# Substitutions in an antibody Fv against a DOMON-like protein

The target is a DOMON-like domain-containing protein from Synechococcales: MARHPVMVRQVCPLVPFSPDASPTLLASAEFVWEEHNTLELSFSLRPTQLGQQLPMLDFMDTAPGSSQGSGQRLDGLWEHTCFEAFFAQPNQDRYWELNVSPTGDWNLYRFESYRTDRVREQTPKPMIHWQSSKRDCRCTIVLSLDPWWTPVQLPELAISMVLKDSHNDLSYWALSHHGNEPDFHDRRAFLSA

The starting antibody Fv is: VH: EVQLVQSGAEVKKPGSSVKVSCKASGGTSEYDLFSWVRQAPGQGLEWMGGILPGFDITNYAQKFQGRVTITADESTSTAYMELSSLRSEDTAVYYCAREVLVGEESPIWGQGTLVTVSS VL: NFMLTQPHSVSESPGKTVTISCTRSSGSIYKWYVYWYQQRPGSAPTTVIYRYDKRPSGVPDRFSGSIDSSSNSASLTISGLKTEDEADYYCQSSGLNMQHLVFGGGTKLTVL

Modelled complex:
């Protein structure tokens, strides 16, 4: 796949909200900001120890009404395993939330302020590629920010995920956590230049 | 209880390389961030680069790109910093520091390694 | 890139309170943790404040950290100054690359 010239590339660990146990898996994300308002995100999961298998995670347990890998635009993906990114212009209350499931279902929301006035943003479907094995999983997302991202500048960016295990327990992973509860919408967690 | 113990002082000639080690004792975490920071005589602290061995992520300050190599051996809980093409202005005390990105531990510092570059 | 600016030196009498500022040139101070390190002559740095306002075990409660969003700065406050507090103090933060550490220039604290 041909890419536009890269403006920024960064690989980051994703940190679990729960501080009390060493995780049996490691999560990381790579973001690539390219010319022409293109953002590439890659989420990686691997076991903590080399050669071990990933813990029992349910990548097929998606929101009610999802089809098997059909790439539908759905609400409520965060109630199941969900890869997320948030974008905002510096010094503006408005922000966007991208949700992607392992089955390729997705959504992009715009908020006018913290958790307020949520609407579906009008945007082309992102390219979503899921790879998995017993020892590692990767979700790659390529999103064109045109036409809804008019200024050509690096956004403030947050990256997170929700993981649902085989016992229906959810865990919350992000670049950083700033409160007493998981809150991916917390603007303090958005990276800025 | 965690301590960082660095390798001993070194005297080097210009154009050579130095490799400094930093061994962490006590508990380890996949979220260990090891940072290398140097301090020239009478100067402040200067970040050189760092490594997250559990994630195989390494970052370098632009000033040192191409001259510094940071590695780690997870089995021995040891980070390494190698600086090549040494010059007299590389004379400094080289520190490692470790922060755990998860949990409530504060960053800790190694004792420092004096590297003297002289003709 | 961004810079952290500290005063070059501060001085104050034993028993008094001193505040050392650390001003961030770009990006918001509240988005990136601030750390404070104490370095006595001939010694390695030690952490006195981490993640804005937390004290490591063994650091006296007369050391405190704070931030001020309006001035885009962090502060280290040392109350009840003791002669043993005489040292260089560095602030440190990060930016878009979270593993890329930026240090302030350091502040020499003199206790008269």
């Amino acid at each position: 796949m041909a890419r536009h010239p890269v403006m920024v590339r960064q690989v980051c660990p994703l940190v679990p909200f729960s501080p009390d146990a060493s995780p049996t898996l490691l999560a990381s994300a790579e973001f690539v900001w390219e010319e022409h308002n293109t953002l590439e995100l890659s989420f990686s999961l691997r076991p903590t120890q080399l050669g071990q298998q990933l813990p029992m995670l349910d990548f097929m347990d998606t929101a009610p009404g999802s089809s098997q890998g059909s790439g539908q635009r759905l609400d409520g993906l965060w109630e199941h395993t969900c890869f997320e990114a948030f974008f905002a212009q510096p010094n503006q209350d408005r922000y966007w939330e991208l949700n992607v499931s392992p089955t390729g279902d997705w959504n992009l929301y715009r908020f006018e302020s913290y958790r307020t006035d949520r609407v579906r943003e009008q945007t082309p479907k992102p390219m979503i590629h899921w790879q998995s094995s017993k020892r590692d999983c990767r979700c790659t997302i390529v999103l064109s920010l045109d036409p809804w991202w008019t200024p050509v500048q690096l956004p403030e960016l947050a990256i997170s995920m929700v993981l649902k295990d085989s016992h229906n327990d959810l865990s919350y992973w992000a670049l950083s956590h700033h409160g007493n509860e998981p809150d991916f919408h917390d603007r303090r967690a958005f990276l800025s230049a | 209880e965690v301590q960082l113990v660095q390798s001993g002082a070194e005297v080097k000639k210009p154009g050579s390389s130095v490799k400094v080690s930093c061994k962490a004792s006590g508990g380890t975490s996949e979220y260990d961030l090891f940072s290398w920071v140097r301090q020239a005589p009478g100067q402040g602290l200067e970040w050189m680069g760092g490594i997250l061995p559990g994630f195989d992520i390494t970052n370098y300050a632009q000033k040192f790109q191409g001259r510094v190599t940071i590695t780690a051996d997870e089995s021995t809980s040891t980070a390494y910093m190698e600086l090549s093409s040494l010059r007299s202005e590389d004379t400094a005390v080289y520190y490692c520091a470790r922060e755990v990105l998860v949990g409530e531990e504060s960053p800790i510092w190694g004792q420092g390694t004096l590297v003297t570059v002289s003709s | 890139n961004f810079m952290l600016t500290q005063p070059h030196s501060v001085s104050e009498s034993p028993g008094k309170t001193v505040t050392i500022s650390c001003t961030r040139s770009s990006g918001s101070i509240y988005k990136w943790y601030v750390y404070w390190y104490q370095q006595r002559p001939g010694s390695a740095p030690t952490t006195v404040i981490y993640r804005y306002d937390k004290r490591p075990s063994g650091v006296p409660d007369r050391f405190s950290g704070s931030i001020d969003s309006s001035s885009n700065s962090a502060s280290l406050t040392i109350s009840g100054l003791k002669t043993e507090d005489e040292a260089d103090y560095y602030c440190q933060s990060s930016g878009l690359n979270m593993q890329h550490l930026v240090f302030g220039g350091g502040t020499k604290l003199t206790v008269l």

The site combines target strands, including Q10 to P13 and L25 to S28, with loop segments such as L14 to P16 and F190 to A193. Binder residues are marked heavy or light and numbered sequentially along each chain, without an antibody numbering scheme. All structures and outcomes here are computed, and none has been tested experimentally.

Each candidate is compared with its parent, the best design so far. The first parent is the starting Fv, which cannot be placed reliably on the target.

## Heavy Y31M

Does heavy Y31M, in CDR-H1, improve recognition of the target?

Prediction: No, recognition is expected to worsen. A flexible thioether replaces an aromatic ring, but neither design has a dependable pose, so contacts cannot explain the loss.

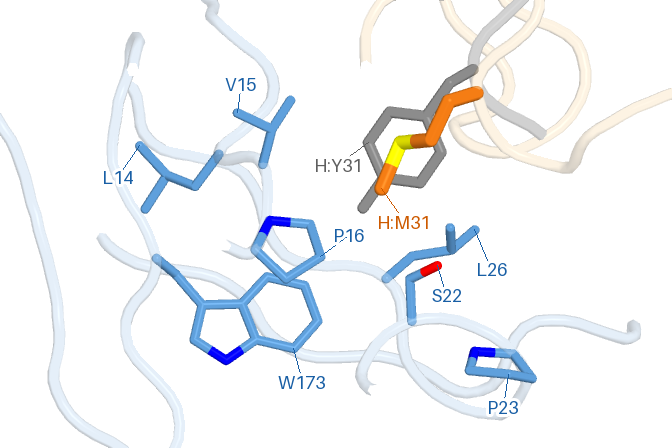
Heavy Y31M near target V15, P16 and L26, with the old side chain gray, the new one orange and target residues blue. Throughout, dashed lines are the polar contacts of just the one model drawn; the text counts only contacts that most of the models share.

## Heavy F55L

Does the heavy F55L variant outperform the parent at binding?

Prediction: No, it is predicted to underperform. Leucine keeps this CDR-H2 position hydrophobic while giving up the ring. Both placements are uncertain, leaving the structural cause open.

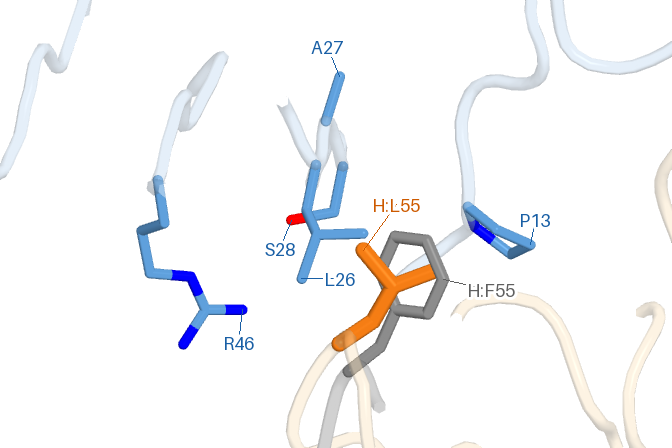
Heavy F55L beside target P13, L26 and S28.

## Light N97F

Would light N97F, in CDR-L3, disrupt binding?

Prediction: No, it greatly enhances modelled binding. The Fv now takes a well-defined position, with light F97 against target Q10, C12, F31, L157, L175 and L191. This mostly hydrophobic pocket probably suits a phenyl ring much better than a small polar amide. The candidate becomes the parent.

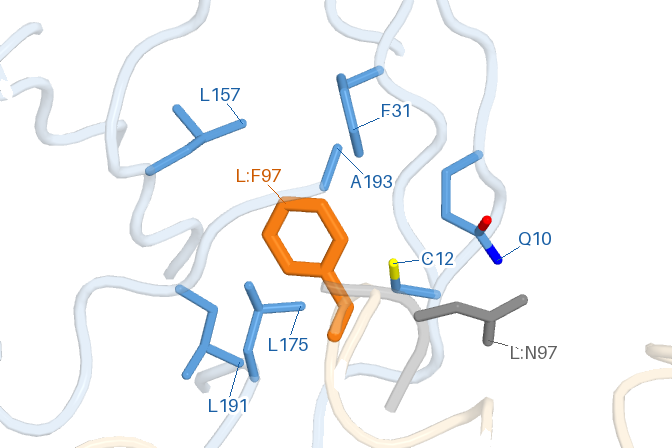
Light N97F among target C12, F31, L157 and L191, with the old binder laid onto the new pose.

## Light K31R

Does the light K31R variant gain or lose affinity?

Prediction: It loses predicted affinity. In CDR-L1, light K31 forms a salt bridge with target E156 and hydrogen bonds to the backbone of target R187 and F190, while lying near the positive charge of R187. Arginine does all the same things, so the contacts do not account for the loss.

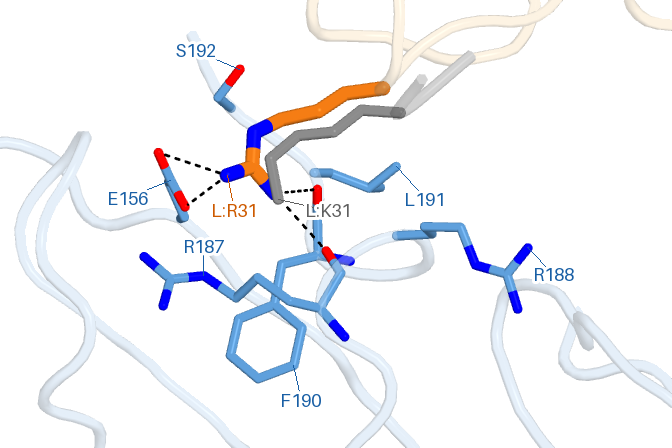
Light K31R with target E156, R187 and F190.

## Heavy F55V

Does binding survive heavy F55V intact?

Prediction: No, computed binding weakens sharply. The parent's ring rests against target P13, L26 and S28, whereas the variant has no reliable placement. Short, branched valine probably cannot span that surface.

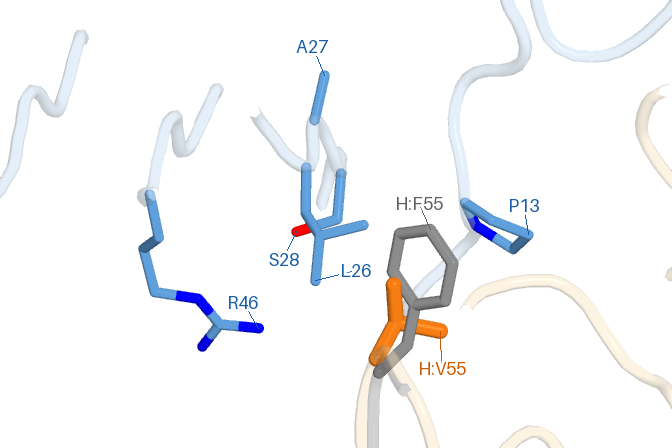
Heavy F55V near target P13, L26 and S28, with the variant laid onto the parent's pose.

## Heavy F55M

Would heavy F55M hurt how this binder sticks to the target?

Prediction: Yes, it is predicted to hurt badly. The ring's packing with target P13, L26 and S28 again gives way to an uncertain pose. Since leucine, valine and methionine all fall short, the patch seems to need a broad, flat ring as well as hydrophobicity.

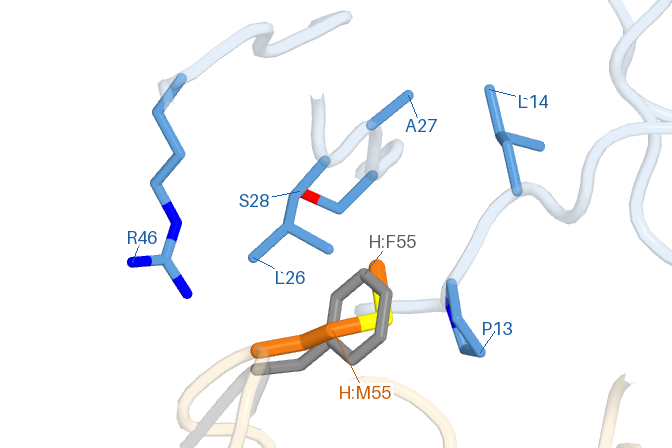
Heavy F55M alongside target P13, L26 and S28.

## Heavy Y31F

Does heavy Y31F confer better recognition of the target?

Prediction: No, modelled recognition worsens. Tyrosine lies against target V15, P16 and L26; phenylalanine keeps the first two but trades L26 for P23. Heavy F55 also loses target S28, and light K31 loses its hydrogen bond to the target R187 backbone. With methionine also worse, the whole phenol group may help seat this loop, although its hydroxyl has no evident partner.

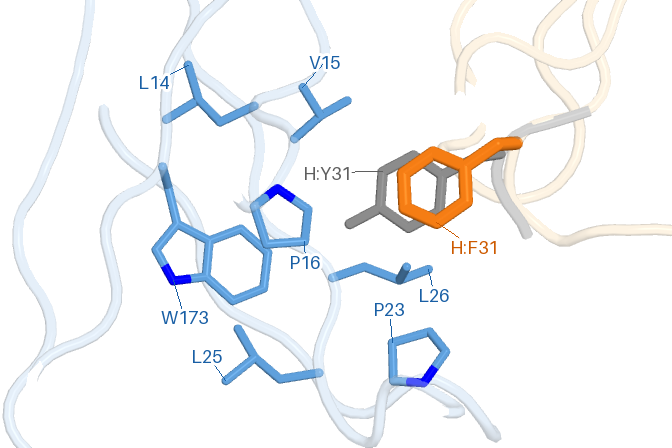
Heavy Y31F with target V15, P16, P23 and L26.

## Light K31Y

Does the light K31Y variant bind better than the parent?

Prediction: No, it is expected to underperform by a wide margin. Tyrosine cannot replace the salt bridge to target E156, and the pose becomes unreliable. Taken with the arginine result, this suggests that lysine's compact charged tip fits best between the target's acid and backbone carbonyls.

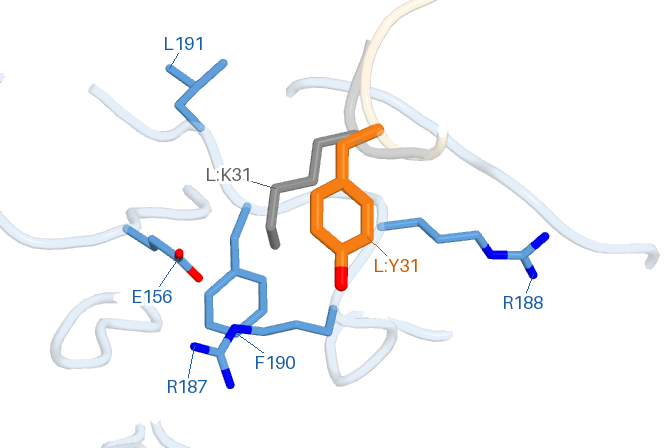
Light K31Y beside target E156, R187 and F190.

## Light W32N

Would light W32N, in CDR-L1, disrupt binding?

Prediction: No, predicted binding is greatly enhanced. Tryptophan leans on target L191 and S192, while asparagine makes no lasting contact. Meanwhile heavy L101 gains target P13, and heavy V102 loses target P19. The bulky indole may have kept the Fv from settling well, though the contacts alone do not establish this. The substitution is carried forward with light N97F.

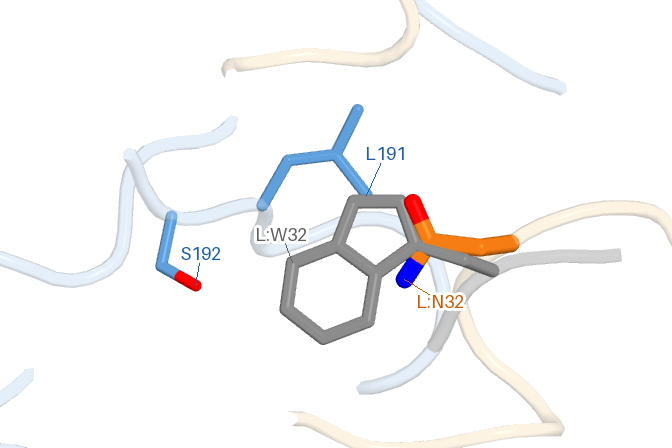
Light W32N next to target L191 and S192.

## Light G95K

Does the light G95K variant gain affinity or lose it?

Prediction: Neither; computed affinity is about unchanged. This CDR-L3 glycine only grazes target S192, and lysine merely brushes S192 and A193, finding no charged partner. Light F97 picks up packing with target Q10, without evident benefit. The parent stays.

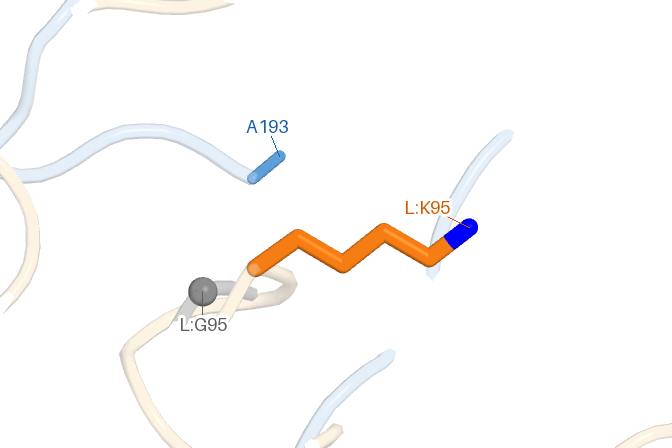
Light G95K near target A193.

## Light M98N

Does binding survive light M98N intact?

Prediction: Yes, it is modelled as essentially intact. Methionine in CDR-L3 sits against target L191, which asparagine hardly reaches. That contact apparently contributes little, and the parent keeps its methionine.

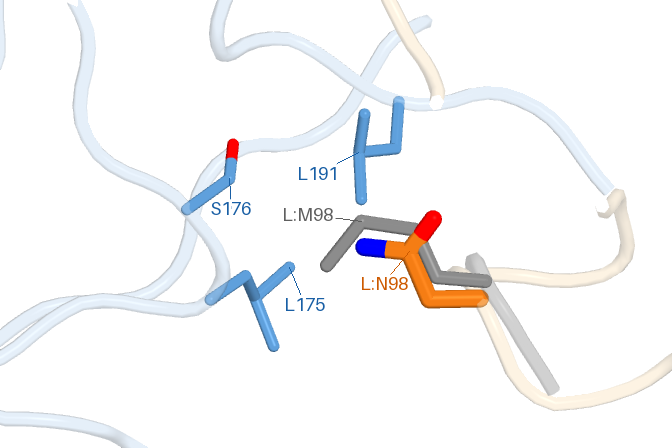
Light M98N with target L175, S176 and L191.

## Heavy I57F

Would heavy I57F, in CDR-H2, hurt the binder's hold on the target?

Prediction: Yes, it should hurt a great deal. Isoleucine packs against target V11 and C12. Phenylalanine adds target P13, but heavy L101 loses that same proline and light F97 loses target A193. The larger ring may crowd the strand and displace neighbouring loops.

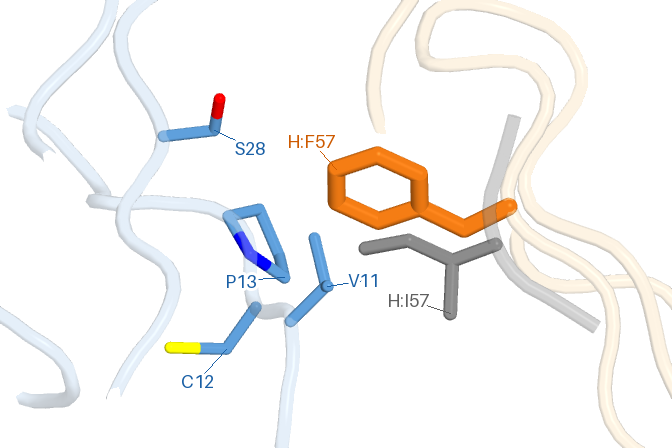
Heavy I57F beside target V11, C12 and P13.

## Heavy N59S

Does heavy N59S, in CDR-H2, improve recognition?

Prediction: No, recognition is predicted to decline. Asparagine makes glancing contact with target Q10, and serine has no steady partner. Light F97 also loses its packing with target S192 and A193, so the longer amide may help keep the Fv aligned.

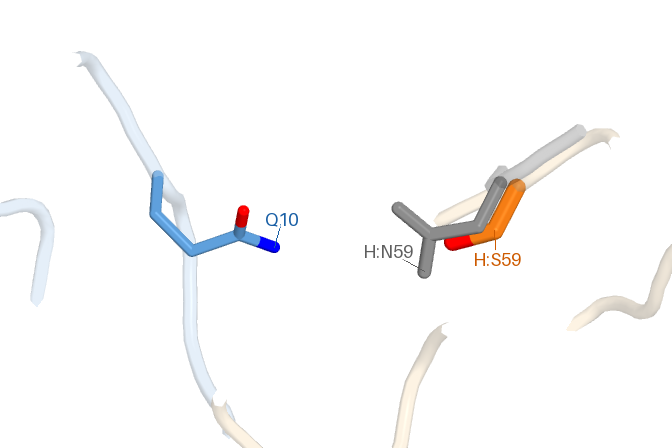
Heavy N59S near target Q10.

## Heavy E30V

Does the heavy E30V variant outperform the parent at binding?

Prediction: Yes, it is predicted to outperform. Both side chains contact target L26 and T48 from CDR-H1, but valine probably suits the leucine better and avoids partly burying a charge. Heavy L101 also gains target V15, and light N32 now hydrogen bonds to target S192. This candidate becomes the parent.

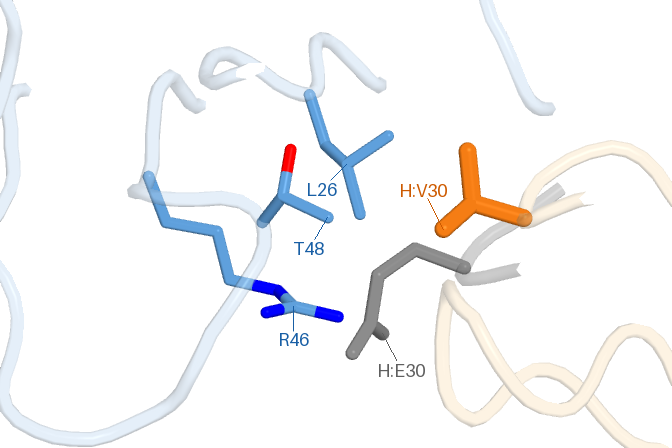
Heavy E30V with target L26, R46 and T48.

## Light G95N

Would light G95N disrupt binding?

Prediction: No, modelled binding looks undisturbed. Glycine and asparagine both just skim target S192 and A193. As with lysine, there seems to be room for a side chain but little for it to do, and the parent is retained.

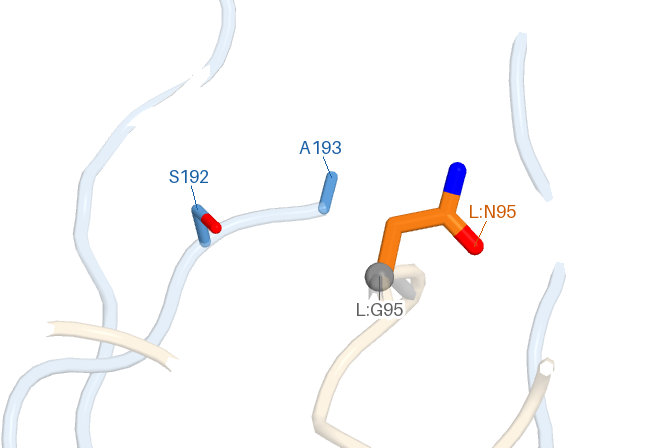
Light G95N beside target S192 and A193.

## Light M98N with heavy V30 present

Does light M98N raise or lower affinity now that the parent carries heavy V30?

Prediction: Neither; expected affinity stays about the same. Packing with target L191 again fades to a faint touch. Light K31 gains contact with that leucine, and light L96 forms a backbone hydrogen bond with target A193. However, light N32 loses its bond to target S192, and light F97 loses target L175. These shifts may cancel, and the substitution is not kept.

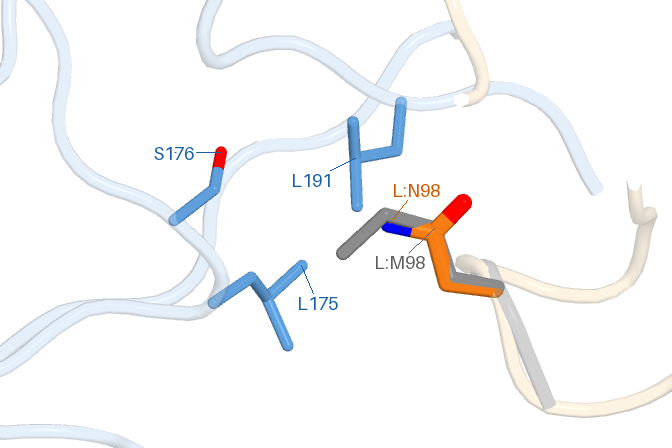
Light M98N near target L175, S176 and L191.

## The best design

The best design of the series combines heavy E30V with light W32N/N97F: VH: EVQLVQSGAEVKKPGSSVKVSCKASGGTSVYDLFSWVRQAPGQGLEWMGGILPGFDITNYAQKFQGRVTITADESTSTAYMELSSLRSEDTAVYYCAREVLVGEESPIWGQGTLVTVSS VL: NFMLTQPHSVSESPGKTVTISCTRSSGSIYKNYVYWYQQRPGSAPTTVIYRYDKRPSGVPDRFSGSIDSSSNSASLTISGLKTEDEADYYCQSSGLFMQHLVFGGGTKLTVL

Its predicted binding is far better than that of the starting Fv, and its interface is modelled with confidence.

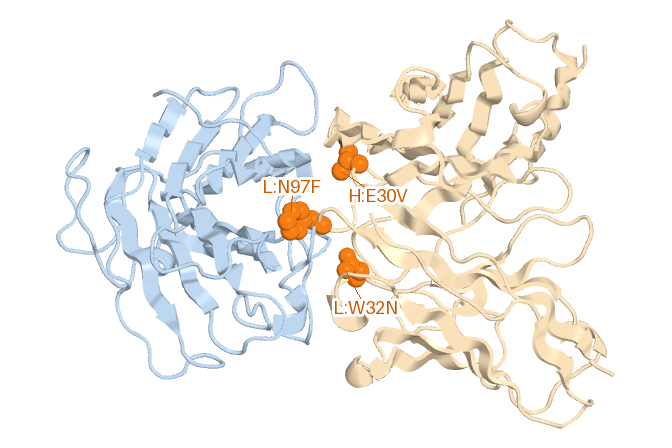
The whole complex, with the target pale blue, the binder pale orange and the side chains of heavy V30, light N32 and light F97 as orange spheres.

## What does this target want from a binder?

In the light chain, the predictions favor phenylalanine at 97, filling the hydrophobic pocket of target C12, F31, L157, L175 and L191. They favor lysine at light 31, paired with target E156 and the nearby backbone, over arginine and especially tyrosine. At light 32, beside target S192, small polar asparagine is strongly preferred to tryptophan.

In the heavy chain, they favor closely fitted, largely nonpolar side chains over target V11 to P16 and L26: valine at 30, tyrosine at 31, phenylalanine at 55 and isoleucine at 57. Heavy L101 and V102 add packing there, though neither is varied. Heavy N59, which hydrogen bonds to target Q10 in the best design, is worth keeping. Light 95 and 98 tolerate the polar replacements tried, without predicted gain.

The predictions argue against glutamate at heavy 30, methionine or phenylalanine at heavy 31, a nonaromatic residue at heavy 55 and serine at heavy 59. They also disfavor bulky rings at heavy 57 and light 32, even where those rings touch more of the target.